# Designing a minibinder for a phosphotyrosine phosphatase

The target is low molecular weight phosphotyrosine protein phosphatase from Calyptratae.

Target sequence: MTKKILMVCMGNICRSPMAEAIMRKALHRQGVDKEWLVDSAALVGYHSGSLPEERALSVLQNHGIQYDKEARVINSNDFVECDYIFGMDNDNVAELKKIAPPNCKARIMLLGDFGLAESEKNIYDPYYFLGEAPFEEVYDKCLIACKAFVNNVVLNKHCS

Starting binder: MIEELLERFEATDDPAELIRLAKRIRAEIEKALEEGRLTEAEPLEHQERYARAGKAFYRRLLAQ

This is the structural model for those sequences.
């Protein structure tokens, strides 16, 4: 049975689309992308139907990744169908746990729990900063975390 | 004026207006830095206010 990962941030235009794209590529590189589906969603709907922020798309493109999915809001079915729901920061995780229905089957976790140092576990919103550098930081943190997840959970390795 | 844009940005409950103002404020701060119209302290203060207001908006939206 195929497993499903959902990446969640506030608006689904900066962090969670990048995390989705990076996780999908990491799974593909390990040959397990038929066994794992990746998607992303927002906690609030004010960007629904929009493409990702242009700096997020630019950073992804500079790393060889094309992304064209539109933002959407998380729904109750996501909590039942997903195996993992990742928040980008602690505020995302707290809100996810607050809105999760009683029949939630997904593990709700911080993405940065994988591979990132304790002081770096939150992947903070880059939108309200200048330039592309904050988006590159998001990319770098997501890459570390997604590779660690694939290595430790998907491939079931114990050393890092 | 960056100050007037920030005041509107802090007050708005309209997501479409928030997005328009966010882009304008960012562009105006970058332009002012390039043109030397702001001291080093002013851009930091404007950037901090901008980020704080953006975070506060989503909290208000979630509380509705």
């Amino acid at each position: 049975m195929t497993k499903k990962i959902l990446m969640v941030c506030m608006g689904n235009i900066c962090r969670s689309p990048m995390a989705e794209a990076i996780m999908r590529k990491a799974l593909h590189r390990q040959g397990v992308d038929k066994e794992w589906l990746v998607d992303s969603a927002a906690l609030v709907g004010y960007h629904s139907g929009s493409l990702p922020e242009e700096r997020a798309l630019s950073v992804l493109q500079n790393h060889g990744i094309q992304y064209d999915k539109e933002a959407r809001v998380i729904n109750s079915n996501d909590f039942v169908e997903c195996d993992y729901i990742f928040g980008m920061d602690n505020d995302n995780v707290a809100e996810l746990k607050k809105i999760a229905p009683p029949n939630c089957k997904a593990r709700i976790m911080l993405l940065g729990d994988f591979g990132l140092a304790e002081s770096e576990k939150n992947i903070y919103d880059p939108y309200y900063f200048l330039g592309e550098a904050p988006f590159e930081e998001v990319y770098d943190k997501c890459l570390i975390a997604c590779k660690a997840f694939v290595n430790n959970v998907v491939l079931n390795k114990h050393c890092s | 004026m960056i100050e007037e844009l920030l005041e509107r940005f802090e007050a708005t409950d309209d997501p479409a207006e928030l997005i328009r103002l966010a882009k304008r404020i960012r562009a105006e701060i970058e332009k002012a830095l390039e043109e030397g119209r702001l001291t080093e302290a002013e851009p930091l203060e404007h950037q901090e206010r901008y980020a704080r207001a953006g975070k506060a908006f989503y909290r208000r939206l979630l509380a509705q």

All structures and binding outcomes here are computed predictions, not measurements.

## Around target Y128 and Y46

Q: Binder Y50, in helix 3, rests against target Y128. How does Y50→L alter recognition of the target?

A: Predicted recognition improves greatly, and this variant becomes the working design. L50 still meets target Y128, which now also touches binder A22 and R26. R26 gains contact with target Y127 but leaves E53 and R55, and binder Q47 loses its hydrogen bond to the Y128 backbone. The smaller leucine may let the target's ring settle between the helices.

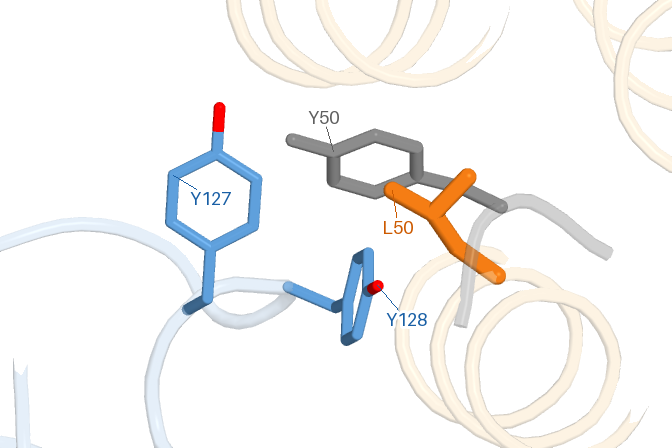
Y50→L beside target Y127 and Y128, with the old side chain gray, the new one orange and target residues blue. Only one of the repeated predictions is pictured each time, with dashes for its possible hydrogen bonds; the text counts only contacts that most of the models share.

Q: Binder L18, in helix 2, grazes target Y128, while Y58, in helix 3, contacts target M10 and V44. Is L18→H + Y58→N predicted to bind less well than the working design?

A: No, it is predicted to bind better, and both changes carry forward. H18 hydrogen-bonds to target Y128, N58 keeps M10 and hydrogen-bonds to target Y46, and binder R26 regains its salt bridge to target E53. Polar partners probably suit these tyrosines, though neither change is tested alone.

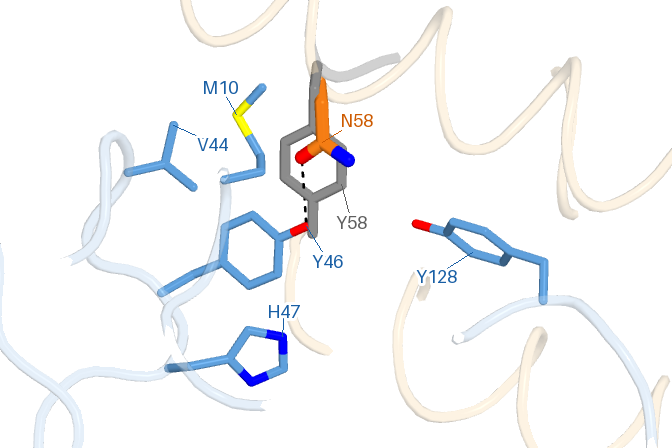
Y58→N among target M10, V44, Y46, H47 and Y128.

Q: Binder G54, in helix 3, only brushes target Y128. Is weaker binding expected from G54→F?

A: Yes, much weaker binding is predicted. F54 presses against Y128, but binder H18 loses its hold on that tyrosine. The added ring probably crowds a space that glycine leaves open.

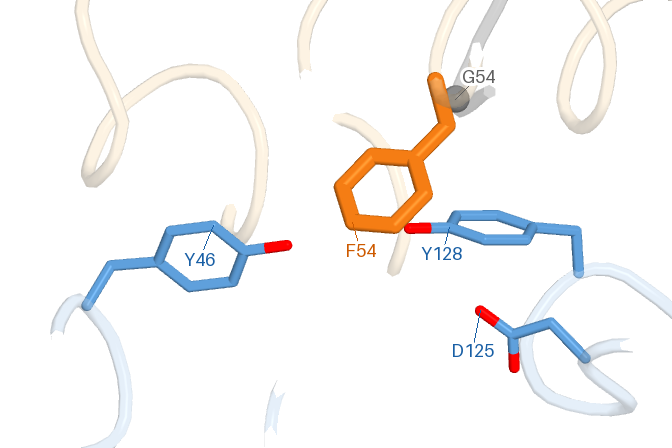
G54→F near target Y46, D125 and Y128.

Q: Binder A22 and A51 flank target Y128, R26 pairs with target E53, and Q47 contacts target F129 and L130. Is A22→Y + R26→D + Q47→L + A51→W predicted to make the binder stickier?

A: No, it is modelled as far less sticky, and it docks differently. Y22 meets target Y46 and H47, D26 hydrogen-bonds to Y127 and Y128, L47 touches D125 and Y128, and W51 reaches M10, V44 and Y46. Large rings replacing alanines may prevent the original fit, but no single change can be blamed.

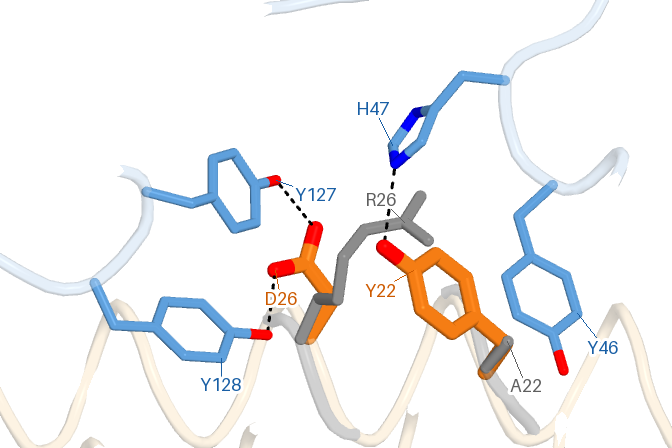
R26→D and A22→Y near target Y46, H47, Y127 and Y128, with the old binder overlaid on the new pose.

Q: In binder helix 3, F57 leans on target Y46, and L61 on V44 and Y46. What is the expected affinity change for F57→A + L61→V?

A: A decrease is expected. A57 makes no lasting contact, V61 shifts to target M10, and binder F9 and H18 let go of target Y128. Trimming both side chains seems to remove support that new contacts with target D91 and K98 cannot replace.

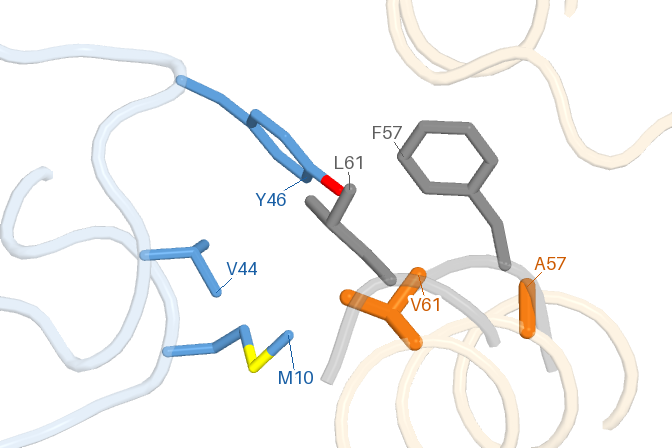
L61→V and F57→A beside target M10, V44 and Y46.

## Along binder helix 2

Q: Binder I29 sits against target L130. How does I29→K alter recognition?

A: Predicted recognition worsens sharply. K29 still touches L130, but binder Q47 moves its hydrogen bond from the backbone of L130 to that of Y128, and binder A22 loses target Y127. A charged side chain is probably a poor partner for the leucine at this spot.

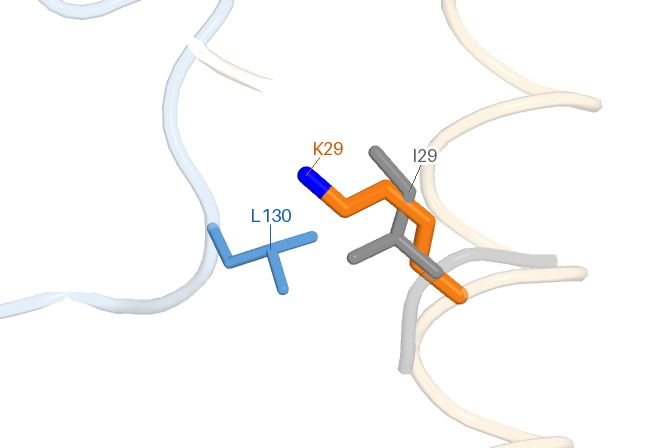
I29→K beside target L130.

Q: Binder I19 contacts target Y46 and H47. Is I19→L expected to bind less well than the working design?

A: Yes, it is predicted to bind less well. L19 keeps H47 but trades Y46 for target Y127. Both side chains are hydrophobic and equal in size, so the position of the branch probably matters.

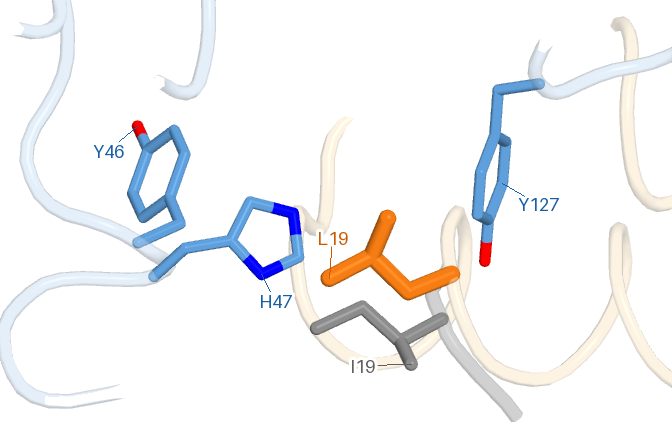
I19→L among target Y46, H47 and Y127.

## Binder helix 3 and target D91 and E95

Q: Binder K23 skims target Y127, P43 has no stable contact, R59 forms a salt bridge with target D91, and L61 touches target V44 and Y46. Is weaker binding expected from K23→W + P43→S + R59→K + L61→Q?

A: No, better binding is predicted, and this becomes the working design. W23 and K59 have no lasting partners, S43 grazes target L130, and Q61 keeps only Y46. These contacts do not explain the gain.

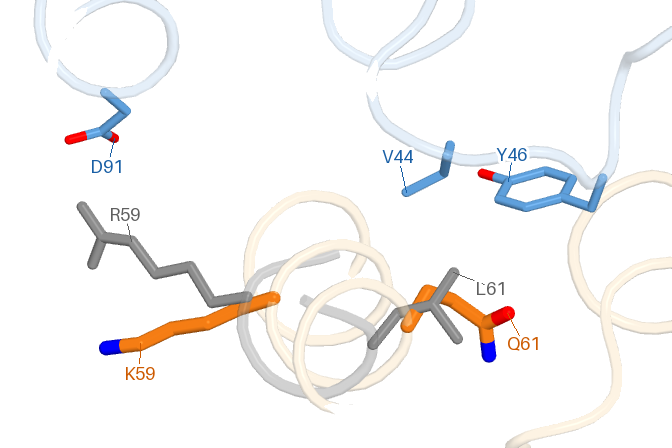
L61→Q and R59→K near target V44, Y46 and D91.

Q: Binder K55 forms a salt bridge with target D91. Is K55→R predicted to make the binder stickier?

A: No, it is modelled as about equally sticky, so K55 stays. The arginine finds no consistent partner, which suggests that this bridge contributes little.

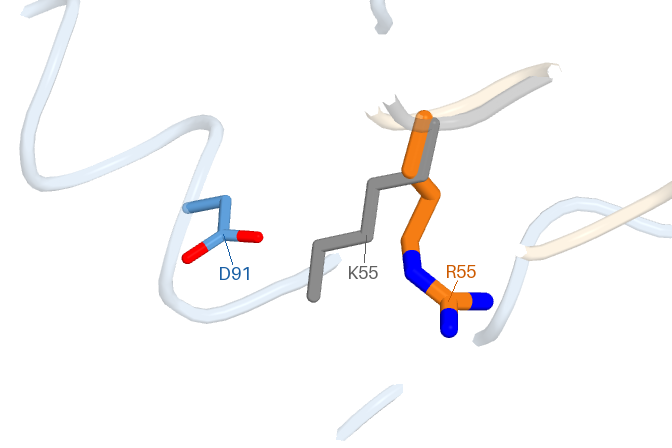
Binder K55→R beside target D91.

Q: Binder E48 brushes target F129, while L62 nestles among target M10, L43, V44 and E95. What is the expected affinity change for E48→K + L62→G?

A: Predicted affinity falls. K48 remains at the fringe of F129, G62 only skims V44 and E95, and binder R26 and I29 lose target E53 and L130, respectively. Uncovering a largely hydrophobic patch is the likelier cause, although the charge reversal may contribute.

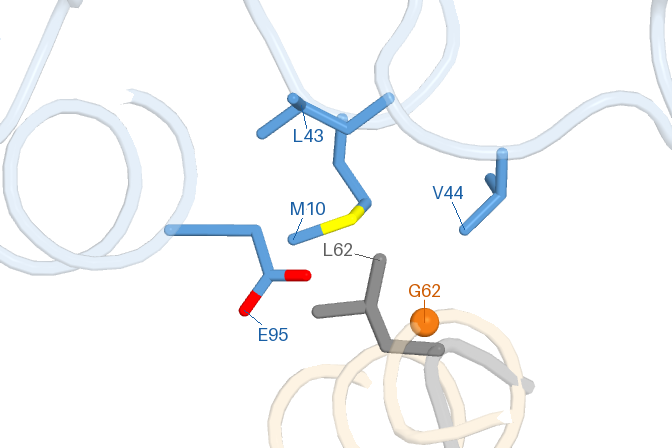
L62→G among target M10, L43, V44 and E95.

## Around the target loop from Y127 to L130

Q: Binder W23 has no regular partner, while Q47 contacts target F129 and L130 and hydrogen-bonds to the L130 backbone. How does W23→R + Q47→L alter recognition?

A: Predicted recognition is essentially unchanged, and neither change is kept. R23 forms a salt bridge with target E54, L47 retains the packing without the hydrogen bond, and binder I29 loses L130. Either the bond is dispensable or the gains and losses cancel.

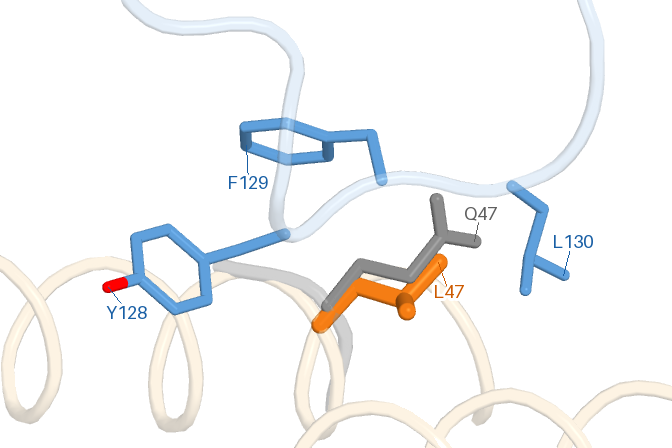
Q47→L beside target Y128, F129 and L130.

Q: Binder I29 and Q47 contact target L130, A51 lies against target Y128 and F129, and Q61 touches target Y46. Is I29→W + Q47→H + A51→I + Q61→K expected to bind less well than the working design?

A: Yes, far less well by prediction. W29 keeps L130 and K61 touches target V44 and Y46, but the binder's H47 and I51 hold only F129. Binder E30 and K55 also lose their partners. Extra bulk may push the binder off this loop, though the changes cannot be separated.

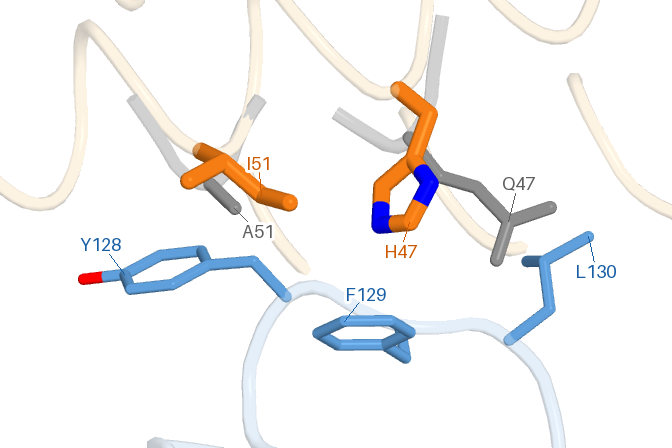
Q47→H and A51→I beside target Y128, F129 and L130.

Q: Neither W23 nor K31, both in binder helix 2, holds on to the target. Is weaker binding predicted for W23→H + K31→R?

A: No, comparable binding is expected, and the working design stands. H23 grazes target Y127 and R31 stays free. Binder R26 loses target E53 and Y128, and binder E30 loses L130, suggesting some slack in those contacts.

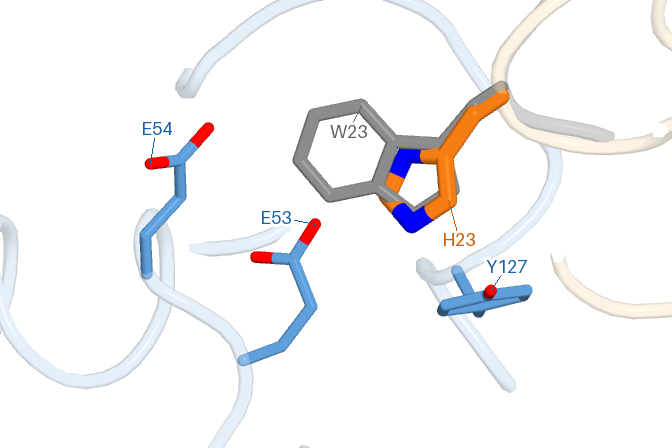
W23→H near target E53, E54 and Y127.

Q: Binder H18, R26, L50 and A51 all touch target Y128, and R26 also bonds to target E53 and the Y127 backbone. Is H18→A + R26→I + L50→M + A51→L expected to make the binder stickier?

A: No, it is predicted to be much less sticky. I26, M50 and L51 still meet Y128, but A18 falls out of contact and the polar bonds from positions 18 and 26 vanish. Those losses, or crowding at 51, may outweigh new packing of binder L44 and E48 against target F129.

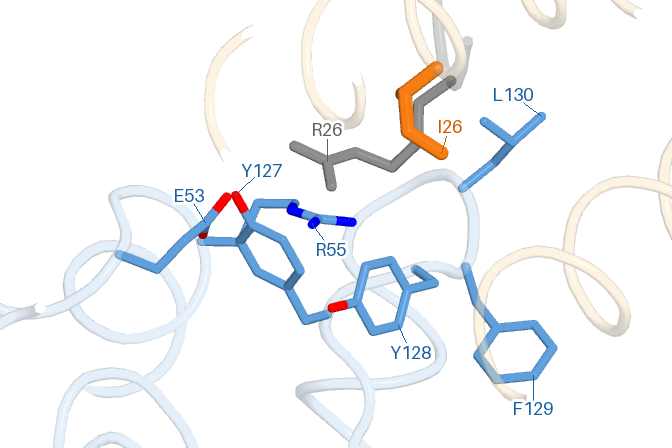
R26→I near target E53, R55 and Y127 through L130.

Q: Binder W23 is unengaged, while R26, Q47 and A51 line the target loop from Y127 to L130. What is the expected affinity change for W23→H + R26→Y + Q47→S + A51→I?

A: A large decrease is expected. Y26 hydrogen-bonds to the loop's backbone but lacks the bridge to target E53, H23 and S47 make only glancing contact, and I51 keeps target Y128 and F129. Binder A22, E30 and K55 lose contacts too. Bulk at 51 is again a suspect, alongside the changes at 26 and 47.

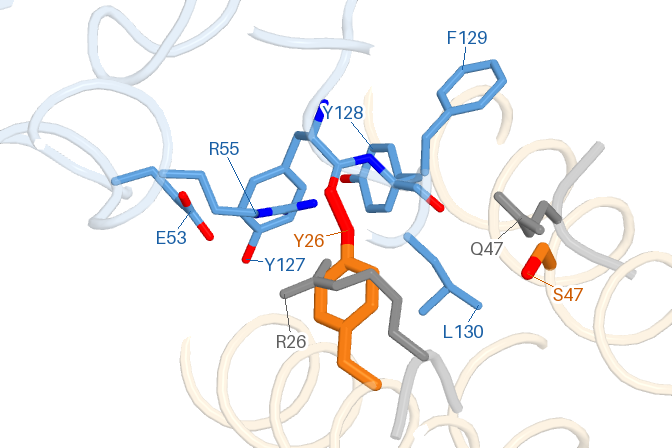
R26→Y and Q47→S near target E53, R55 and Y127 through L130.

Q: Binder P15 rests on target Y46, W23 is free, and Q47 and A51 both meet target F129. How does P15→M + W23→E + Q47→L + A51→M alter recognition?

A: Modelled recognition becomes much worse. M15, L47 and M51 keep their predecessors' packing partners, and E23 brushes target Y127. However, binder R26 loses its salt bridge, I29 leaves target L130, and N58 loses its hydrogen bond to target Y46. Since Q47→L is tolerated in another variant, the cause more likely lies among the other changes.

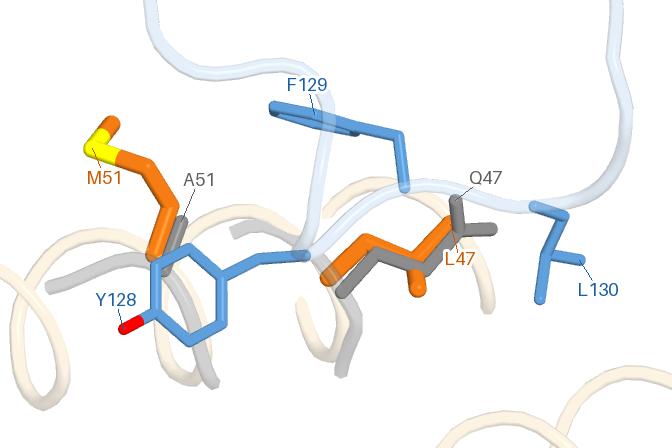
Q47→L and A51→M beside target Y128, F129 and L130.

Q: Binder W23 makes no persistent contact. Is W23→H alone expected to bind less well than the working design?

A: No, it is predicted to bind about as well, and W23 stays. H23 is equally unengaged, while binder R26 again loses target E53 and Y128 at no apparent cost. This change is therefore unlikely to explain the drop seen when it accompanies changes at 26, 47 and 51.

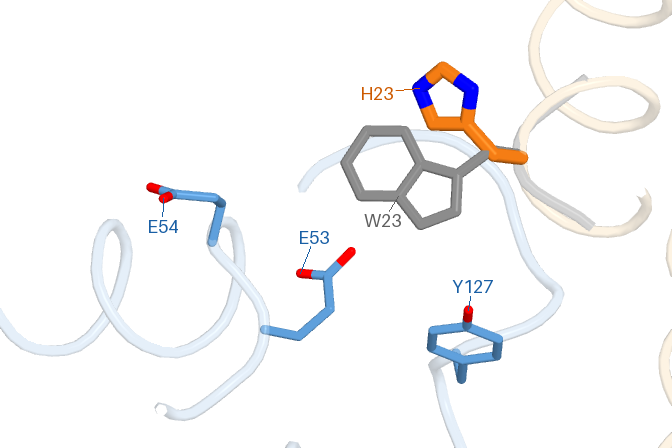
W23→H beside target E53, E54 and Y127.

Q: Binder E30 lies against target L130. Is weaker binding expected from E30→R?

A: No, similar binding is predicted, and E30 stays. R30 also touches L130, so the contact probably relies on the side chain's carbon stem rather than its charge.

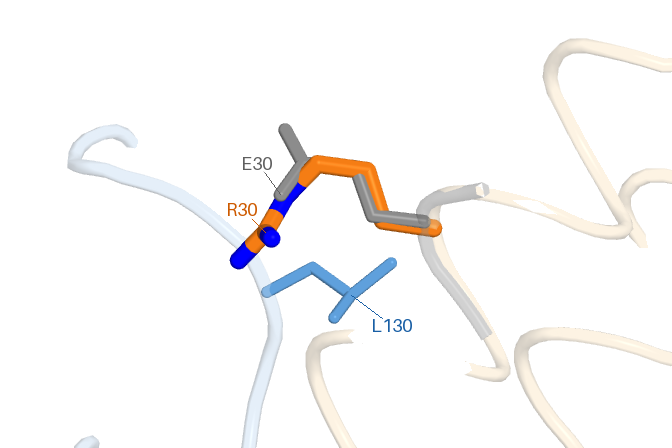
E30→R beside target L130.

## The whole interface

The best design carries L18→H + K23→W + P43→S + Y50→L + Y58→N + R59→K + L61→Q. It is predicted to bind far better than the starting binder, with a confidently modelled interface.

Final binder: MIEELLERFEATDDPAEHIRLAWRIRAEIEKALEEGRLTEAESLEHQERLARAGKAFNKRQLAQ

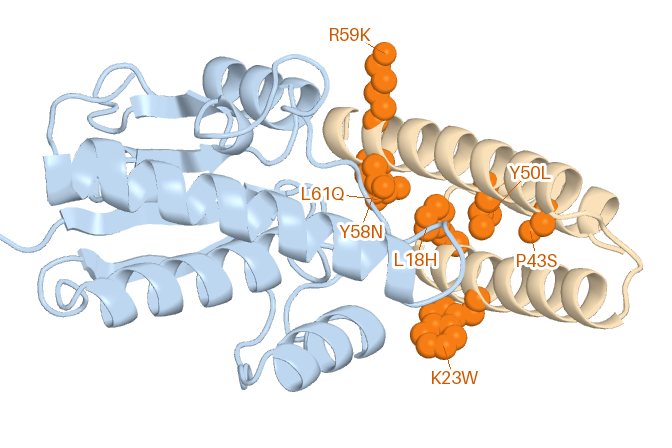
The final complex, with the target pale blue, the binder pale orange and side chains that differ from the start as orange spheres.

The predictions favor a binder that surrounds target Y128 without crowding it. That means leucine rather than tyrosine at binder position 50, glycine at 54, and probably alanines at 22 and 51. Every variant that enlarges A51 or replaces R26 fares much worse, though always with other changes present. Binder H18 and N58 are favored as a pair, offering hydrogen bonds to target Y128 and Y46.

On either side, the predictions favor well-fitted hydrophobic side chains: binder I29 against target L130, I19 and F57 against target Y46, and L62 against target M10, L43 and V44. Binder positions 23, 30, 31 and 55 tolerate some substitution, and individual salt bridges appear to matter little. The changes to avoid are added bulk around target Y128, lysine at binder position 29, leucine at 19, and trimming the binder's hydrophobic side chains near the end of helix 3.